Minibinder design review: SGNH hydrolase domain-containing protein

The target is an SGNH hydrolase domain-containing protein from the Enterobacter cloacae complex.

Target sequence: MITVNQEKLDIVAAMKPQRVVITWMMTGVNSIQIPQEAVAGILDTINLIKRVSPESKIIVIGPVPQWKQNLVAVMLKYWDEFHTYPPKYMDFELDKSMFTWDEALKSGLEPHGVKYISALNEMCNEQGCITRVGDGVKDLSAADWGHLTPASSAYLVDKIKGQLLN

Starting binder sequence: MSKKYDVVILGGGYDYALVNEEAFNKFSKKEKKLVLKYRKKAKKIGSQLAIAIAKMIKKEAEKE

Folding the sequences together gives this model.
């Protein structure tokens, strides 16, 4: 469930921070089956935050790319099938449902005074989603099927820094 | 570090709180304990994205 618990709400109430940033976890680790449930849970969280810290700017970062299996395995499967190094951006074994979630979250949350930041907008293009931000194994975009590596996390944050700080 | 960079990051199972030292020192005893509890928990289990956001905001605050 995405709705914030009382302990976390108590921290927001005590700090009254300038910003509260909500990061969306990918659907592969949640029981949520449709985007509307995620929107509803996040809206509940937003309303609770506004009650205890009405001046906090609330920012939601949407889903990051998710792959159908561990990205390392996807890269090796690509090489085995096509006999060439995988392209930097690709849709091979990409879970494209994340784009549906991103669109639903944006449209469901922005009318409620939330700044929505699309991670997919920064990490994907018409060929697909980024697989790496450098040349080493540590520079793969995901450490598994959907959790960003430290390197790709830094990459994404650099791309959205203006949206986070503005 | 300026209060304008105070941030709480809420992600699925991992949360992170960044509070500048001046603001933290003004908290009650109970509030201080709560903040320290969640910082410690977040450092153990924090997502790489949440950690990267916190690092970036801290770096920007240090420029002031």
């Amino acid at each position: 469930m995405i709705t914030v618990n009382q302990e976390k709400l108590d921290i927001v109430a005590a700090m009254k921070p300038q910003r509260v940033v909500i990061t969306w976890m990918m659907t592969g680790v949640n029981s949520i089956q449709i985007p509307q449930e995620a929107v509803a849970g996040i809206l509940d969280t937003i309303n609770l935050i506004k009650r205890v810290s009405p001046e906090s700017k609330i920012i939601v970062i949407g889903p990051v790319p998710q792959w159908k299996q561990n990205l390392v395995a996807v890269m090796l499967k690509y090489w085995d099938e096509f006999h060439t190094y995988p392209p930097k951006y690709m849709d091979f074994e990409l879970d494209k449902s994340m784009f549906t979630w991103d669109e639903a979250l944006k449209s469901g949350l922005e009318p409620h005074g939330v700044k929505y930041i699309s991670a997919l907008n920064e990490m994907c293009n018409e060929q697909g989603c980024i697989t790496r931000v450098g040349d080493g194994v540590k520079d793969l975009s995901a450490a598994d099927w959907g959790h960003l590596t430290p390197a790709s996390s830094a990459y994404l944050v650099d791309k959205i820094k203006g949206q986070l700080l503005n | 570090m300026s209060k304008k960079y105070d941030v709480v990051i809420l992600g699925g199972g991992y949360d992170y709180a960044l509070v500048n030292e001046e603001a933290f020192n003004k908290f009650s005893k109970k509030e201080k304990k709560l903040v320290l509890k969640y910082r410690k928990k977040a450092k153990k289990i924090g997502s790489q994205l949440a950690i990267a956001i916190a690092k970036m905001i801290k770096k920007e605050a240090e420029k002031e």

All structures here are computed models, and every binding outcome is a prediction drawn from them rather than a measurement.

The first variant combines Leu34Gln in the binder's second helix with Ile53Pro in its third. The starting design has no reliable placement on the target, so neither old residue has assignable contacts. The variant shows poorer predicted binding and also lacks a dependable pose. Proline may disrupt the helix, but the two mutations cannot be separated.

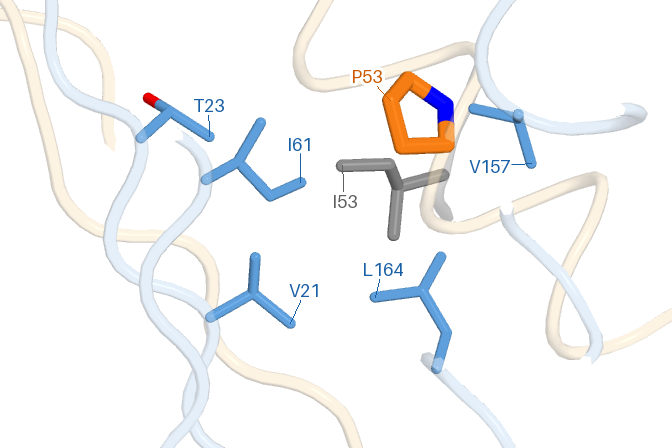
Ile53Pro with target Val21, Val157 and Leu164; close-ups show the old side chain in gray, the new one in orange and target residues in blue. Throughout, dashed lines are the polar contacts of just the one model drawn; the text goes by what most predictions agree on, which may be fewer bonds.

Ile9Gln puts a polar side chain in the binder's first strand, where Ile9 has no known partners. In a word, the prediction is neutral. The pose stays uncertain, so little can be inferred about this position.

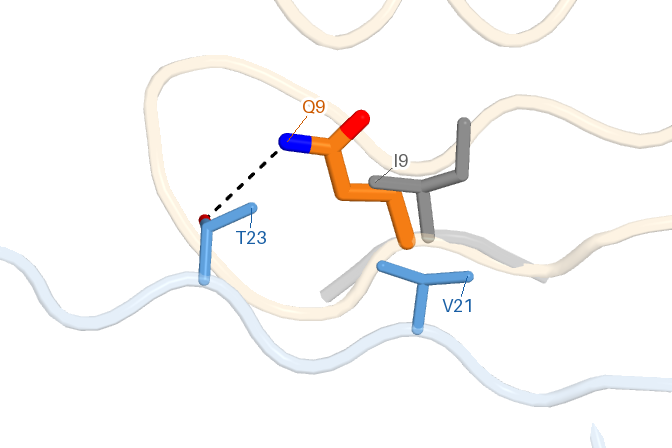
Ile9Gln with target Val21 and Thr23.

Ile57Val and Lys63Arg are conservative mutations in the binder's third helix, again without established contacts. The predicted call is no real change in binding. No settled pose emerges, and the starting sequence remains the working design.

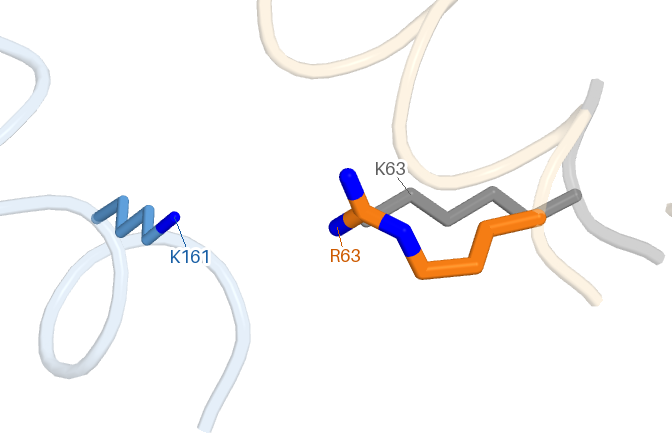
Lys63Arg with target Lys161.

Gln48Asn shortens an amide side chain in the same helix, whose contacts are still undefined. This variant shows better predicted binding and becomes the working design. The binder now docks convincingly, with Asn48 hydrogen bonding to the backbone of target Leu148 and resting against Thr149 and Pro150. The shorter amide may suit the distance to this target loop.

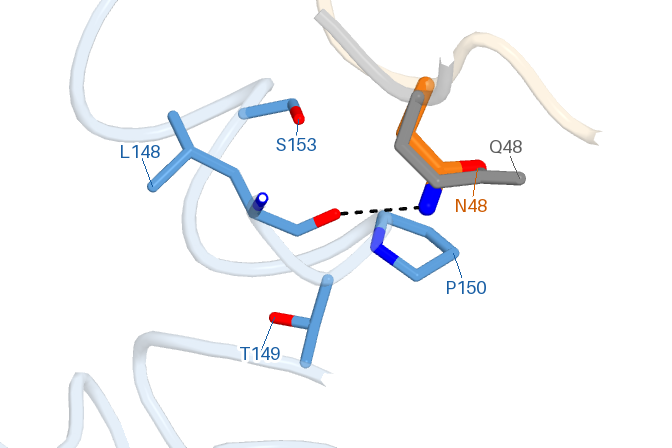
Gln48Asn with target Leu148, Thr149, Pro150 and Ser153.

Phe27Val and Ile53Tyr come next. The binder's loop residue Phe27 lies against target Ala14 and Met15, and Ile53 against target Val21 and Leu164. The predicted result, in a word, is worse. The model no longer places the binder reliably. Valine may cover too little of its nonpolar patch, or tyrosine may crowd the other.

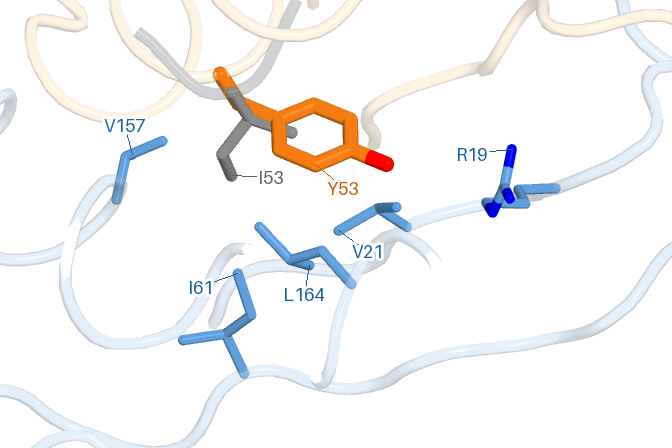
Ile53Tyr with target Arg19, Val21, Ile61, Val157 and Leu164.

Leu18Ala trims a residue in the binder's second strand that only grazes target Met15, while Ala52His enlarges a third-helix residue set against target Ser153 and Val157. The pair is predicted to reduce binding, and the pose becomes uncertain. Histidine may not fit where alanine meets the target helix, though losing Leu18 could also unsettle the binder's fold.

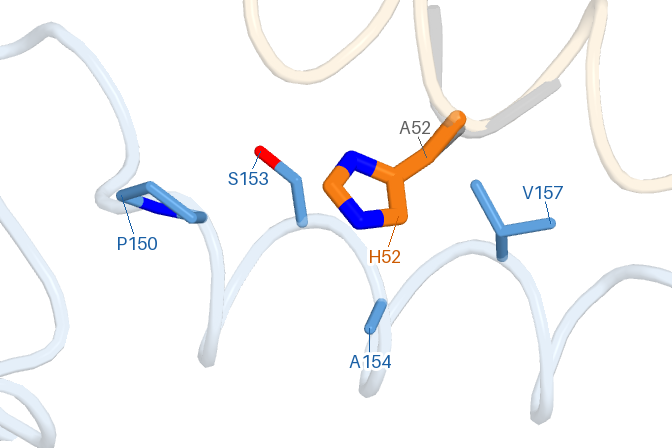
Ala52His with target Pro150, Ser153, Ala154 and Val157.

Leu10Gly is paired with Glu60Ile. Binder Leu10 contacts target Lys8 and Val20, and its backbone pairs with target Val21 and Thr23. Glu60, in the binder's third helix, forms a salt bridge with target Lys161 and touches Leu165. The variant shows poorer modeled binding, with no trustworthy pose. Glycine removes packing and tends to loosen a strand, while isoleucine removes a charge pair, so either could be responsible.

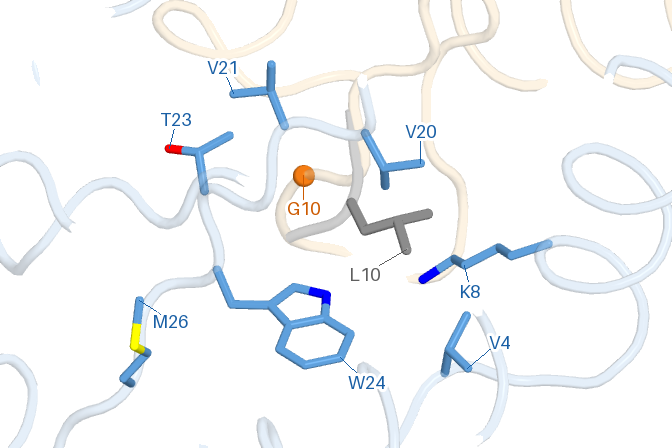
Leu10Gly with target Lys8, Val20, Val21 and Thr23.

Tyr38Phe is tried with the reversion Asn48Gln. Tyr38, in the binder's second helix, lies against target Glu7, Lys8 and Ile11, and Asn48 bonds to the backbone of target Leu148. The prediction comes out neutral, and the working design stands. Phe38 keeps the same neighbors, Gln48 retains only target Pro150, and binder Tyr14 gains a hydrogen bond to target Thr23. The pose survives, so the Asn48 bond appears dispensable in this combination.

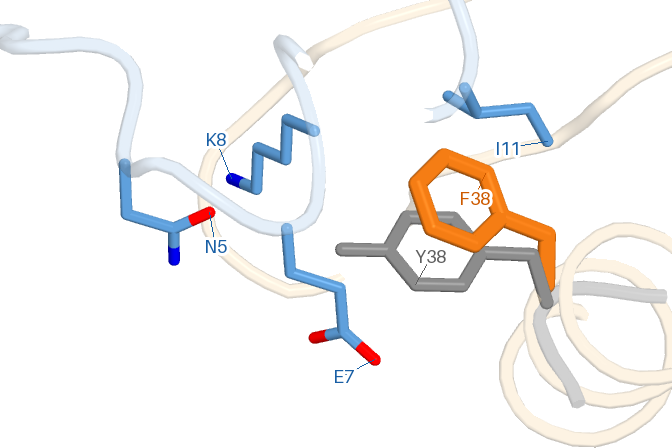
Tyr38Phe with target Asn5, Glu7, Lys8 and Ile11.

Ile53Trp alone replaces the binder side chain that sits against target Val21 and Leu164. The predicted call is a large loss of binding, and the binder no longer docks convincingly. Tryptophan is probably too bulky for this space, a reading consistent with the earlier tyrosine variant.

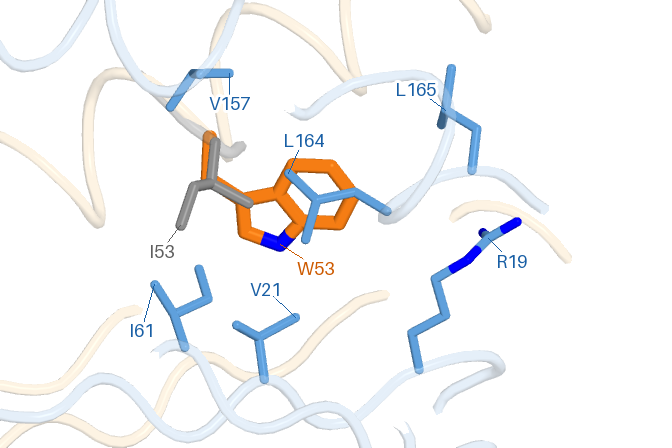
Ile53Trp with target Arg19, Val21, Ile61, Val157, Leu164 and Leu165.

Val8Leu and Gly12Ile both enlarge residues in the binder's first strand. Val8 touches target Ile11, Val12, Met15 and Pro17 and pairs with the backbone of Arg19 and Val21, while Gly12 offers only a backbone hydrogen bond to target Thr23. The variant shows better predicted binding, and both mutations join the working design. Leu8 keeps the pairing and its neighbors except target Val12, Ile12 reaches target Trp24, and binder Lys4 gains a backbone bond to target Arg19. Added nonpolar packing and isoleucine's preference for strands are plausible reasons, though neither mutation is tested alone.

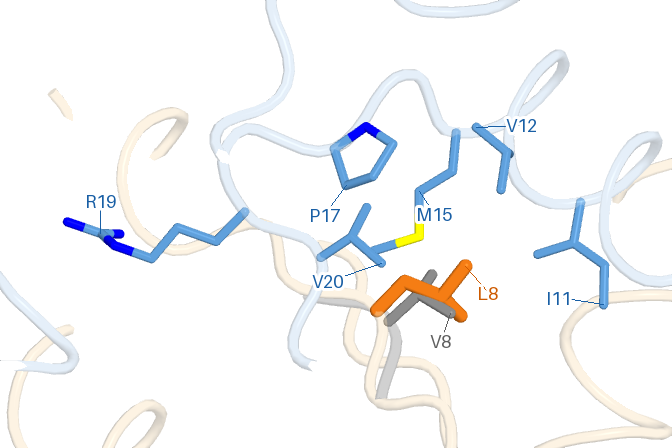
Val8Leu with target Ile11, Val12, Met15, Pro17, Arg19 and Val20.

Tyr38Phe is now tried by itself. In the current model, binder Tyr38 hydrogen bonds to target Glu7 as well as lying against Glu7, Lys8 and Ile11. The one-word prediction is neutral, and tyrosine stays. Phe38 loses target Glu7 but keeps Lys8 and Ile11, which suggests that the hydroxyl adds little.

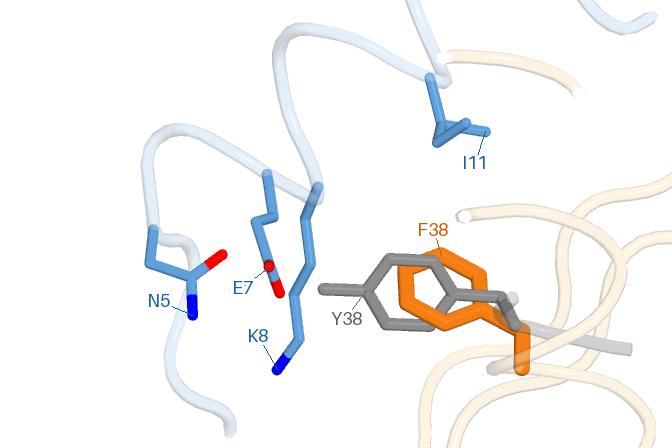
Tyr38Phe with target Asn5, Glu7, Lys8 and Ile11.

Tyr14Glu changes a binder loop residue that has no consistent contact with the target. It is predicted to enhance binding and is carried forward. Glu14 hydrogen bonds to target His147 and lies against Met25, and the backbones of binder Glu14 and Gly11 both bond to target Lys8. A carboxylate is a good partner for histidine and probably helps anchor the loop, although a few neighboring contacts are lost as it rearranges.

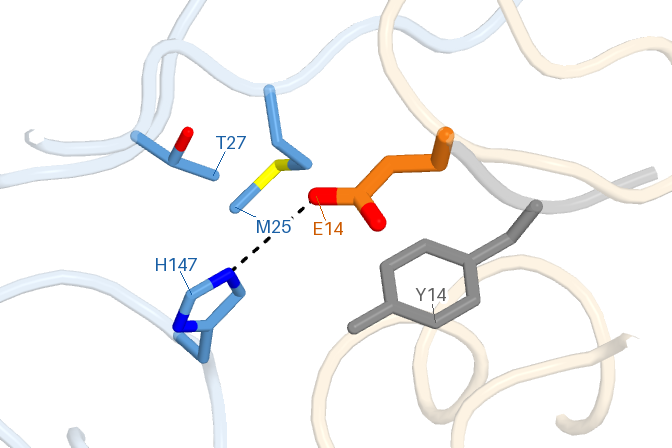
Tyr14Glu with target Met25, Thr27 and His147.

Asn20Pro is combined with Tyr38Phe. The binder's loop residue Asn20 just brushes target Met15, and Tyr38 now hydrogen bonds to target Asn5 and Glu7. The variant shows better computed binding, so both enter the working design. Pro20 settles against target Met15, while Phe38 keeps its packing without the hydrogen bonds. Since Tyr38Phe alone was neutral earlier, proline may be helping by stiffening the loop and offering a nonpolar ring, but it is never tested separately.

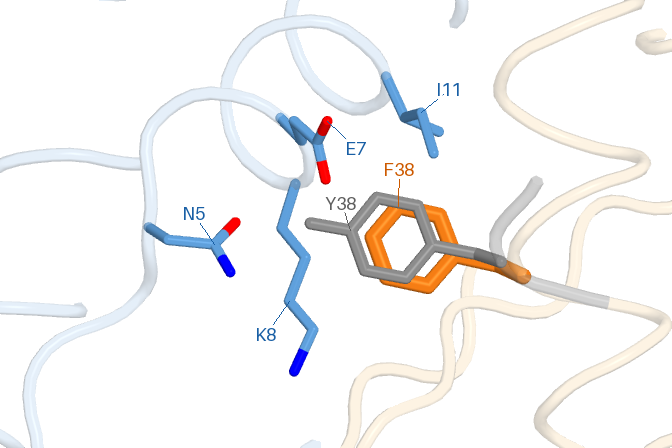
Tyr38Phe with target Asn5, Glu7, Lys8 and Ile11.

Lys44Glu and Ile45Asn alter the binder's second helix. Lys44 has no lasting target contact, and Ile45 rests on target Ala143. In a word, the prediction is better, and the working design takes both. Glu44 remains out of steady contact, Asn45 only skims target His147, and binder Ala52 loses target Val157. The contacts do not explain this gain.

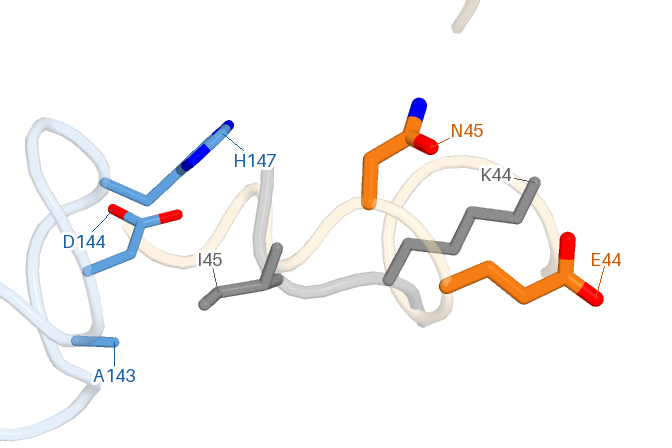
Ile45Asn and Lys44Glu with target Ala143, Asp144 and His147.

Leu8Ile and Ile57Trp follow. Binder Leu8 currently touches target Ile11, Val12, Met15 and Pro17, and Ile57 makes only marginal contact with target Leu165. The predicted call is reduced binding, so neither is kept. Ile8 preserves leucine's contacts and Trp57 spreads over target Arg19, Val21, Leu164 and Leu165, but binder Lys4 and Val7 lose their packing on target Leu165 and Val21. Tryptophan may be displacing those neighbors, though the altered branching at position 8 could also matter.

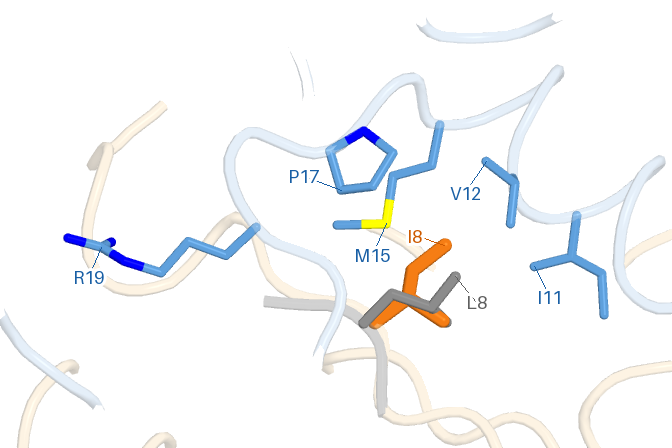
Leu8Ile with target Ile11, Val12, Met15, Pro17 and Arg19.

Lys3Tyr comes with Ile12Leu. Lys3, near the binder's N-terminus, hardly reaches target Gln18 and Arg19. Ile12 now contacts target Ile22, Trp24 and Thr45 and pairs with the backbone of Thr23 and Met25. The variant shows essentially unchanged predicted binding and is not adopted. Tyr3 leans on target Gln18, and Leu12 keeps the pairing while trading target Trp24 for Ile2 and Val4. Position 12 seems to accept either aliphatic shape.

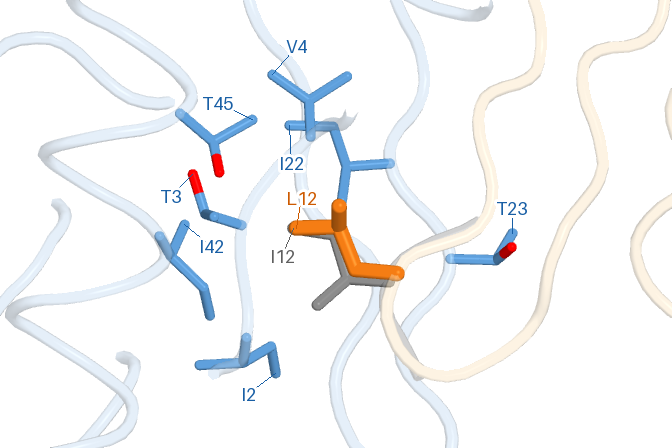
Ile12Leu with target Ile2, Val4, Ile22, Thr23 and Thr45.

The best design overall carries Val8Leu, Gly12Ile, Tyr14Glu, Asn20Pro, Tyr38Phe, Lys44Glu, Ile45Asn and Gln48Asn. Its predicted binding is far better than that of the start, and its interface is modeled with confidence.

Final binder sequence: MSKKYDVLILGIGEDYALVPEEAFNKFSKKEKKLVLKFRKKAKENGSNLAIAIAKMIKKEAEKE

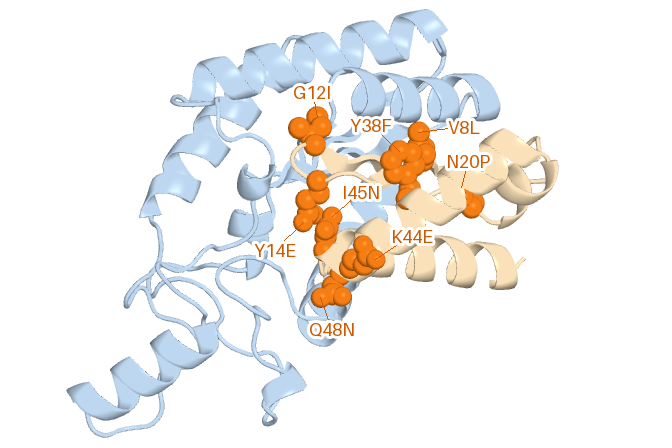
The final complex, with the target in pale blue, the binder in pale orange and side chains that differ from the start as orange spheres.

The predictions favor a binder whose first strand pairs with the target backbone from Arg19 to Met25, with aliphatic side chains at binder positions 8, 10 and 12 packing alongside. In the following loop they favor Glu14, which reaches target His147. The target helix running from Glu7 to Met15 is covered by largely nonpolar binder residues, including Pro20, Phe27, Leu34 and either phenylalanine or tyrosine at 38, with binder Lys37 pairing with target Glu7.

Along the binder's third helix, the favored arrangement has Asn48 by the backbone of target Leu148, a small Ala52 against target Ser153, aliphatic Ile53 and Met56 against target Leu164, and Glu60 opposite target Lys161. The clearest thing to avoid is tryptophan at binder position 53. Proline or tyrosine there, histidine at 52, tryptophan at 57, glycine at 10, valine at 27 and loss of the charge at 60 are also suspect, but each appears only alongside another mutation. Extra contacts alone are a poor guide, and the predictions favor side chains sized to leave their neighbors' packing intact.